# Shaping an antibody against the toxin RelE

A tryptophan on a loop is the largest side chain at this site on RelE, an addiction module toxin from Pseudomonadota. Around it lie hydrophobic strand residues and helices bearing charged groups. The binder is an antibody Fv.

Target sequence: MNGTLRKISMSKQFKRDIKKYHLELVSEEWVEVFRNLIKGLSLPVKYRNHKLKNDWQDCYECHIKPDILLIYSITEENILQLIRLGSHSDLF

Starting design: VH: EVQLVESGGGLVQPGGSLRLSCAASGFTLSSYHMHWVRQAPGKGLEWVARIKASDGDTRYADSVKGRFTISADTSKNTAYLQMNSLRAEDTAVYYCAKEIPSPFSVDLGVWGQGTLVTVSS VL: DIQMTQSPSSLSASVGDRVTITCRASQDVSDPPFIYLAWYQQKPGKAPKLLIYWNKYLGSGVPSRFSGSGSGTDFTLTISSLQPEDFATYYCQQGDEDPWTFGQGTKVEIK

Every structure here is computed, and every verdict on binding comes from a predicted score for the interface, not a measurement. H: and L: mark the antibody's heavy and light chains, and unprefixed residues belong to RelE. Numbering is sequential along each chain. Each candidate is made from the working design, the best so far, and compared with it.

## The heavy-chain loops and their light-chain neighbors

What do H:D55E, H:E99Q, H:P103I and L:N55G do together? H:D55 sits near the like-charged D90, while H:P103 rests against I71 and F92 and hydrogen-bonds through its backbone to R84. The other two have no steady contact.

Prediction: The candidate scores below the starting design and has no reliable placement. Losing proline's rigidity may unsettle CDR-H3, but no single swap can be blamed.

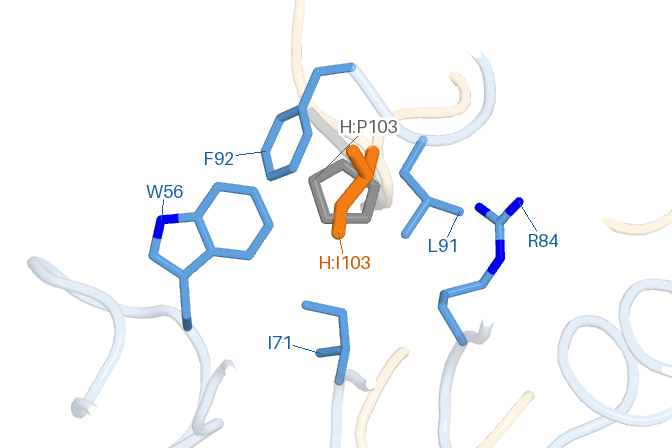
H:P103I near I71, R84 and F92, with the old side chain gray, the new one orange and target residues blue. The close-ups each come from a single predicted structure, whose polar contacts are dashed; the text counts only contacts that most of the models share.

How about H:K52I, H:P103V, L:V29M and L:F34V? H:K52 hydrogen-bonds to the backbone of S89, D90 and F92, and H:P103 meets I71, R84 and F92. L:V29 grazes K12, and L:F34 lies against Q57 and C59.

Prediction: The modelled interaction gets weaker, and its geometry is uncertain. Isoleucine cannot supply lysine's side-chain hydrogen bonds, which is one possible cost.

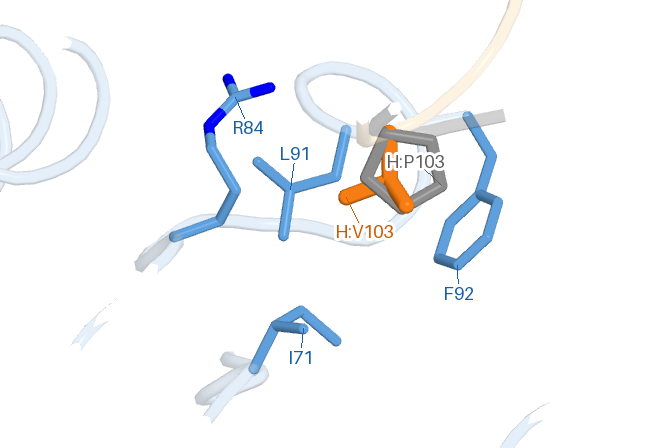
H:P103V beside I71, R84, L91 and F92.

What follows from H:S102V, H:F104W, H:V106R and L:Y57R? H:F104 nestles among L52, C59, I71 and I83. H:S102 brushes W56, L91 and F92, L:Y57 brushes Q57, and H:V106 has no steady partner.

Prediction: Predicted binding is improved, and all four swaps enter the working design. H:W104 contacts W56, I71, R84, L91 and F92, and hydrogen-bonds to the L91 backbone. L:R57 forms a salt bridge with D55, which H:V102 just reaches. The broad indole ring and new charge pair plausibly outweigh the placement of H:R106 near the positive R16 and the lost contacts of H:P103 and L:D28.

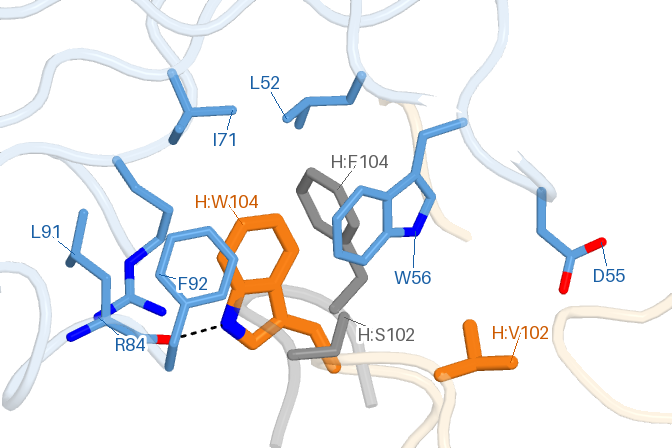
H:F104W and H:S102V among D55, W56, I71, R84, L91 and F92.

## CDR-L1 and its surroundings

Where do L:P33R, L:F34T and L:Y53I lead? L:P33 leans on I83, L:F34 lightly meets W56, C59 and I83, and the framework residue L:Y53 hydrogen-bonds to D55.

Prediction: This set is predicted to weaken binding, leaving no dependable arrangement. Polar side chains may suit I83 poorly, and isoleucine lacks the hydroxyl that could bond to D55.

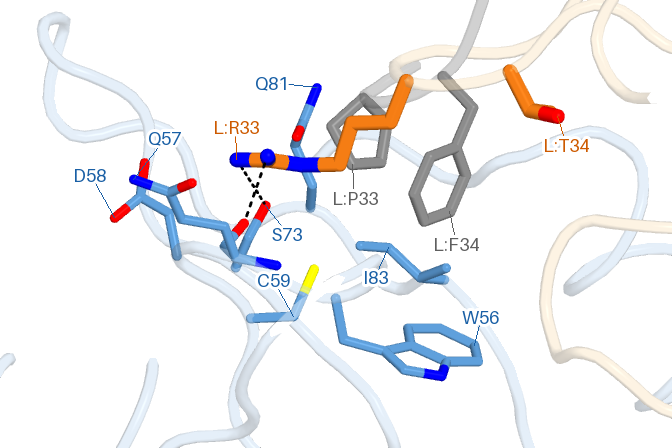
L:P33R and L:F34T near W56, C59 and I83.

What does L:D31T do alone? The aspartate lies against S11 and K12 and hydrogen-bonds to the backbone of K12 and Q13.

Prediction: Predicted binding is sharply reduced, and the antibody finds no clear position. K12 and Q13 begin a helix, where free backbone NH groups often welcome a carboxylate. A neutral threonine probably caps this helix less well.

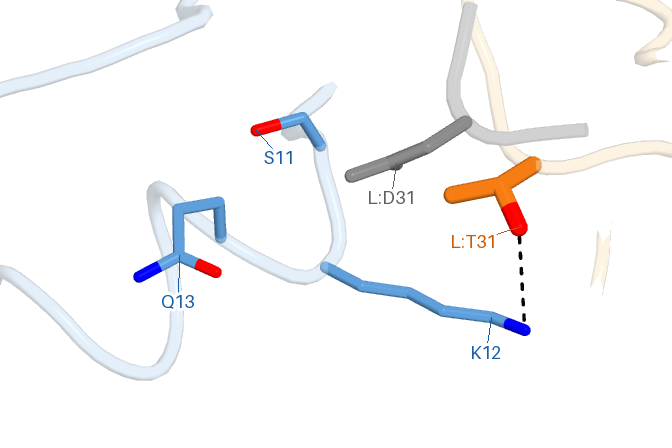
L:D31T beside S11, K12 and Q13.

What if L:D31T comes with H:K52Y, L:P33N and L:Y53K? Besides the aspartate's helix contacts, these positions supply hydrogen bonds from H:K52 to the S89 and F92 backbone, contact between L:P33 and I83, and the L:Y53 bond to D55.

Prediction: The candidate scores far below the working design, with no trustworthy pose. L:D31T is costly by itself, so this says little about its companions.

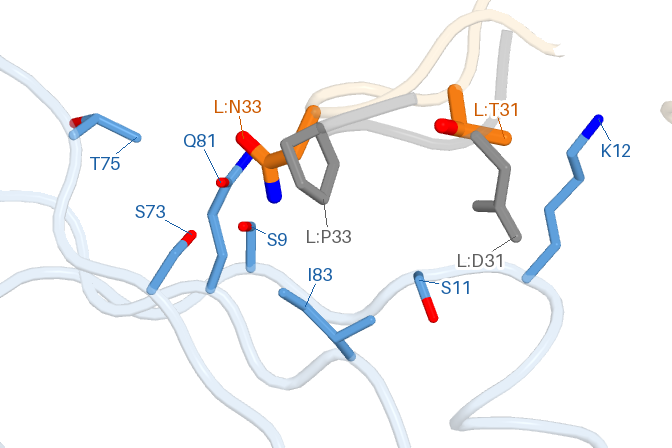
L:P33N and L:D31T, overlaid on the earlier design's pose, near S11, K12 and I83.

How do L:S30Q, L:D31G, L:P33T and L:R57I fare? The backbone of L:S30 bonds to K12, L:D31 holds the start of that helix, L:P33 touches I83, and L:R57 pairs with D55.

Prediction: The modelled interaction gets much weaker, and the complex is poorly defined. Glycine has no side chain to cap the helix and isoleucine no charge for D55, and either could contribute.

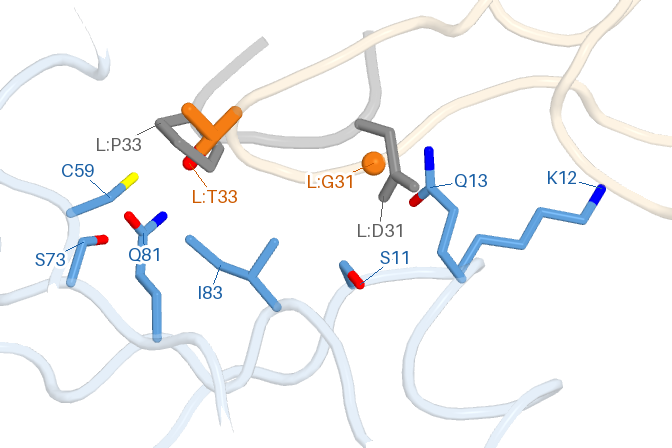
L:P33T and L:D31G near S11, K12, Q13 and I83.

What comes of H:P103R, L:P33I and L:D96Y? H:P103 now rests against W56 and F92, L:P33 against I83, and L:D96 makes a salt bridge with K12.

Prediction: The candidate is more likely to bind, by the model, and becomes the working design. The pose shifts: L:I33 lies along S9, M10, S11 and Q81, H:R103 meets D55, and L:Y96 touches K12 without a salt bridge. H:W104 and L:F34 both settle against I83, and L:F34 also reaches S11. Better coverage of the strands may compensate for lost hydrogen bonds at H:K52, L:S30 and L:D31, though the credit cannot be divided here.

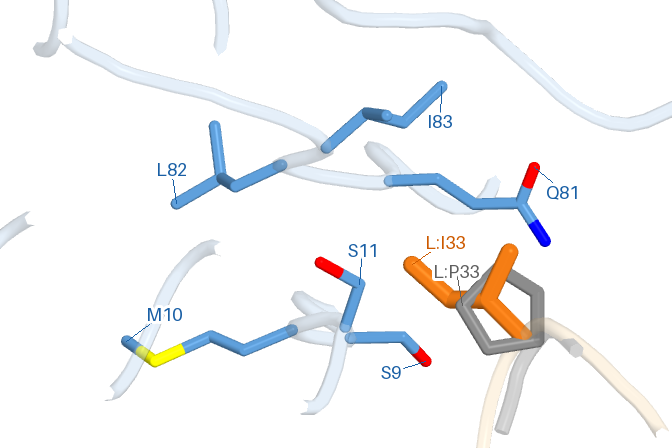
L:P33I, with the old binder overlaid on the new pose, beside S9, M10, S11 and Q81.

What is the effect of L:D31K? In this pose the aspartate touches S11 and K12 and bonds to the K12 backbone.

Prediction: The swap is predicted to weaken binding greatly, and no convincing placement emerges. Lysine cannot accept that hydrogen bond, and its positive charge is likely unwelcome beside K12.

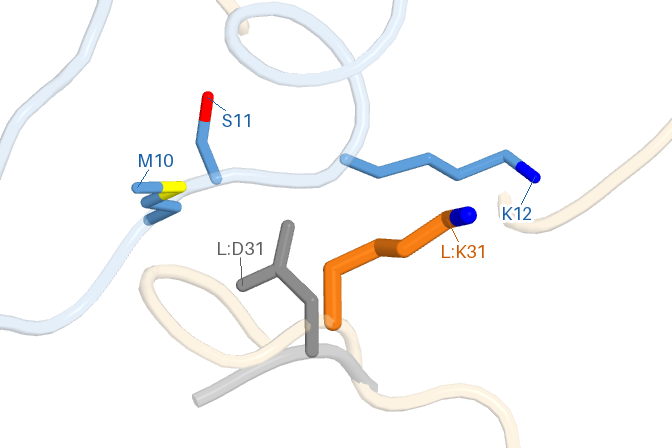
L:D31K, overlaid on the earlier design's pose, beside M10, S11 and K12.

## The CDR-H3 tip and the light-chain loops

What happens with H:I100G, H:V102G, H:W104S and L:R57Y? H:W104 sits against I71, I83 and R84, and H:V102 skims W56 and F92. The other two currently have no steady contact.

Prediction: Predicted binding is greatly reduced, with the pose unresolved. Serine would leave much of the tryptophan's space empty, and the glycines may loosen the loop.

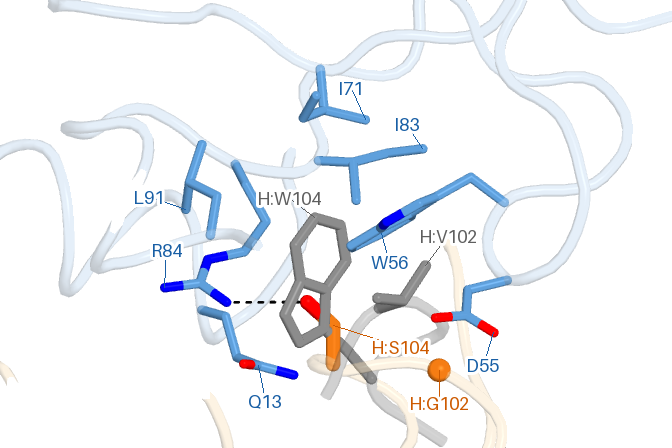
H:W104S and H:V102G near W56, I71, I83 and R84.

How does L:D31E compare? It keeps the charge but lengthens the side chain that meets S11 and the K12 backbone.

Prediction: It scores far below the working design and cannot be placed with confidence. Charge alone appears insufficient. Taken with threonine, glycine and lysine, this suggests that the helix needs a carboxylate at aspartate's particular reach.

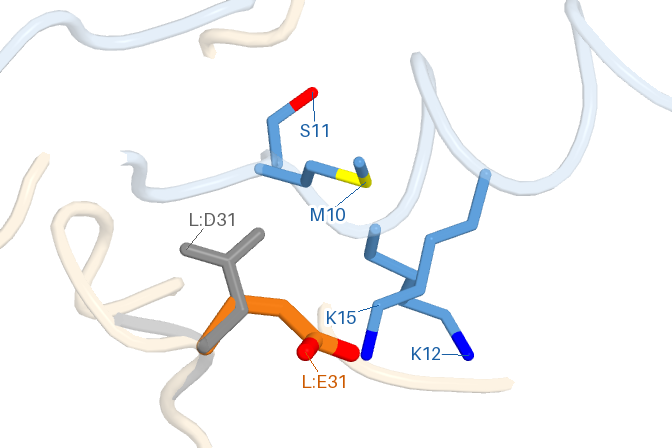
L:D31E, overlaid on the earlier design's pose, near S11, K12 and K15.

What about H:V102G, H:W104L, L:P32D and L:I33P? H:V102 skims W56 and F92, and H:W104 contacts I71, I83 and R84. L:P32 grazes S9 and M10, while L:I33 covers those two, S11 and Q81.

Prediction: The candidate is much less likely to bind, by the model, and has no settled orientation. Leucine is hydrophobic but smaller than tryptophan, and moving the proline may reshape CDR-L1, so both loops could suffer.

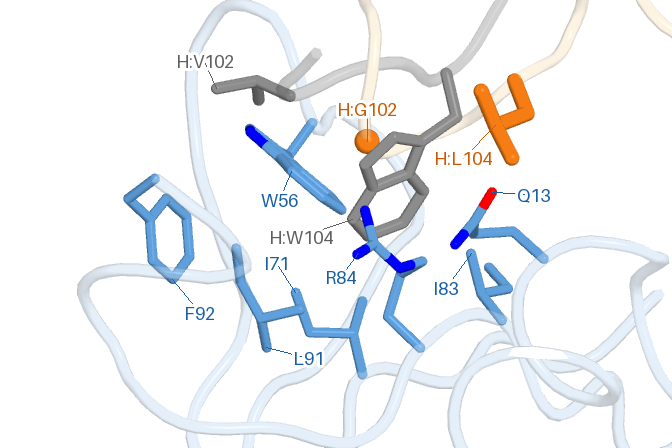
H:W104L and H:V102G near W56, I71, I83 and F92.

What does H:W104Y do on its own? It puts a different aromatic ring where the indole meets I71, I83 and R84.

Prediction: The modelled interaction gets weaker. The tyrosine hydrogen-bonds to Q13 and R16 and lies against Q13 and R84, but leaves both isoleucines. H:K52 gains a salt bridge with D90, although H:D55 also approaches that acid. The new polar contacts apparently do not repay the lost hydrophobic ones.

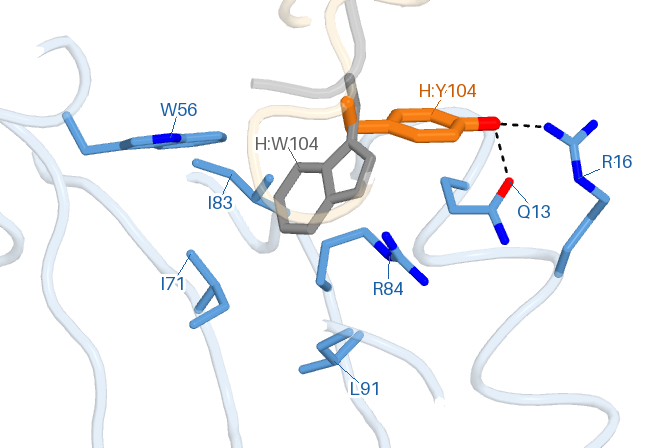
H:W104Y among Q13, R16, I71, I83 and R84.

How do H:S31I, H:V102W and L:F34M play out? H:S31 only brushes F92, H:V102 brushes W56 and F92, and L:F34 rests against S11 and I83.

Prediction: The candidate scores well below the working design, a large drop. H:I31 still only brushes F92, while H:W102 and H:P101 press against it. L:M34 meets W56 instead of S11 and I83, and L:Y36 and L:Y53 gain hydrogen bonds to Q13 and D55. Uncovering I83 may matter, but the contacts do not explain a loss this size.

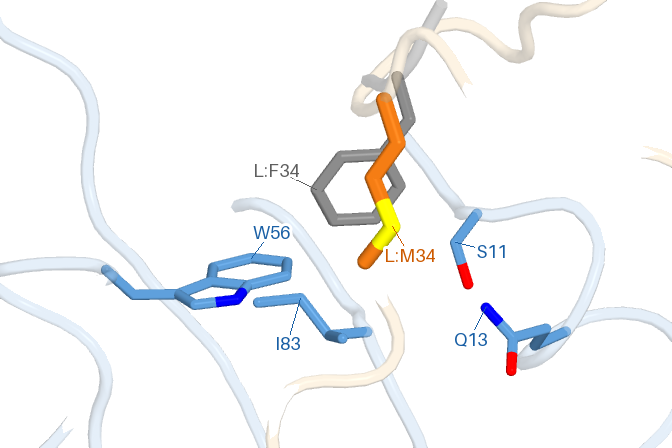
L:F34M near S11, Q13, W56 and I83.

And if L:F34M accompanies H:V102I and H:R103M? Here the outgoing residues are the phenylalanine against S11 and I83, the valine near W56 and F92, and the arginine touching D55.

Prediction: Predicted binding is again heavily reduced, this time without a credible pose. L:F34M is common to both candidates, which makes it suspect, but removing the arginine could also be responsible.

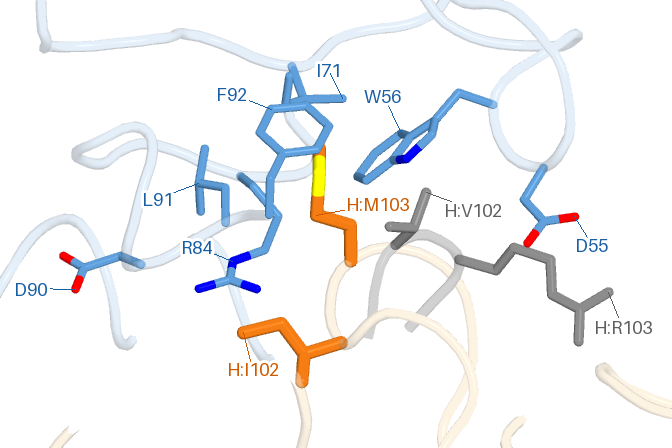
H:R103M and H:V102I, overlaid on the earlier design's pose, near D55, W56 and F92.

## Around K12, R16 and F92

What does L:Y96D do? It returns this CDR-L3 position to its starting residue, replacing the tyrosine that lies against K12.

Prediction: The swap is predicted to strengthen binding and joins the working design. L:D96 forms salt bridges with K12 and R16, plus a hydrogen bond from its backbone to R16. Elsewhere H:K52 regains the F92 backbone and H:R103 meets F92, while L:I33 leaves S9 and H:D55 nears D90. An acid likely suits this positive helix face, so the earlier gain probably came despite L:D96Y.

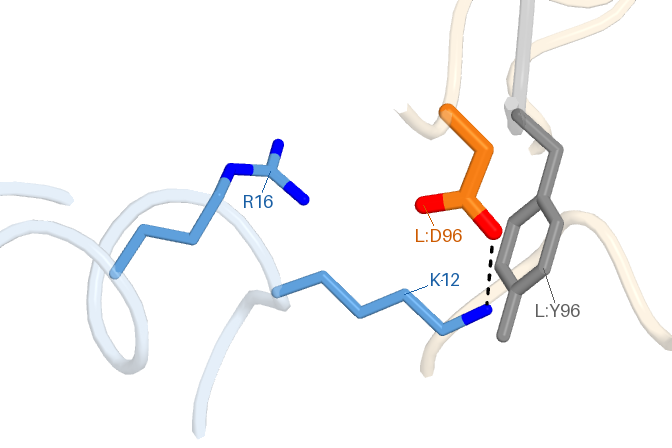
L:Y96D beside K12 and R16.

What results from H:R103I? The arginine currently lies against F92.

Prediction: The modelled interaction gets far weaker. Isoleucine still touches F92, but H:R106 loses Q13 and L:D96 loses its salt bridge with R16. The local contacts do not explain this, although a side chain branched close to the backbone might alter how the loop sits.

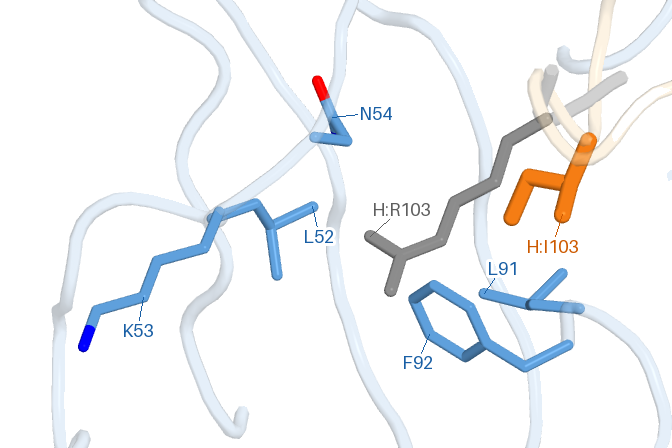
H:R103I near L52, K53, L91 and F92.

What is the outcome of H:R106L, L:D28H and L:V29Y? H:R106 touches Q13 and sits near the like-charged R16. The backbone of L:D28 bonds to K12, which L:V29 grazes.

Prediction: The candidate is far less likely to bind, by the model, and its placement is uncertain. Any relief of repulsion with R16 seems outweighed, perhaps by losing the Q13 contact or by putting bulkier, non-acidic residues near K12.

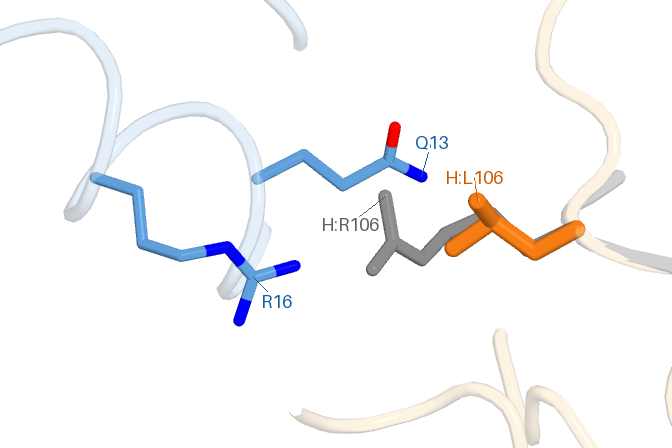
H:R106L, overlaid on the earlier design's pose, beside Q13 and R16.

## The whole interface

The best design carries H:S102V, H:P103R, H:F104W, H:V106R, L:P33I and L:Y57R. Its predicted binding is far above that of the start, though the modelled interface is only moderately confident.

Final design: VH: EVQLVESGGGLVQPGGSLRLSCAASGFTLSSYHMHWVRQAPGKGLEWVARIKASDGDTRYADSVKGRFTISADTSKNTAYLQMNSLRAEDTAVYYCAKEIPVRWSRDLGVWGQGTLVTVSS VL: DIQMTQSPSSLSASVGDRVTITCRASQDVSDPIFIYLAWYQQKPGKAPKLLIYWNKRLGSGVPSRFSGSGSGTDFTLTISSLQPEDFATYYCQQGDEDPWTFGQGTKVEIK

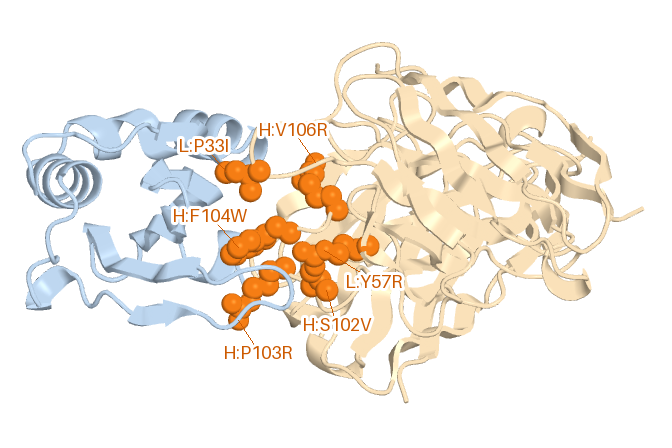
The final complex, with the target pale blue, the binder pale orange and the side chains that differ from the start as orange spheres.

## What does RelE want from a binder?

The predictions favor acids around the K12 helix: aspartate specifically at L:31 for the backbone, and aspartate over tyrosine at L:96 for K12 and R16. They favor tryptophan at H:104, spanning I71, I83, R84 and F92 while bonding to the L91 backbone, and arginine over isoleucine at H:103. Single swaps support each of these choices.

Evidence from grouped swaps is less certain. It points to isoleucine at L:33 along M10, S11 and Q81, phenylalanine at L:34 against S11, W56 and I83, and lysine at H:52 for the backbone of S89 and F92. H:V102 and L:R57 end up against W56, and H:R106 against Q13, with their separate contributions unknown.

The predictions argue against changing the charge or reach of L:D31, shrinking H:W104, or trading its hydrophobic contacts for polar ones. They also caution against removing a like-charge pair without considering what else that residue touches.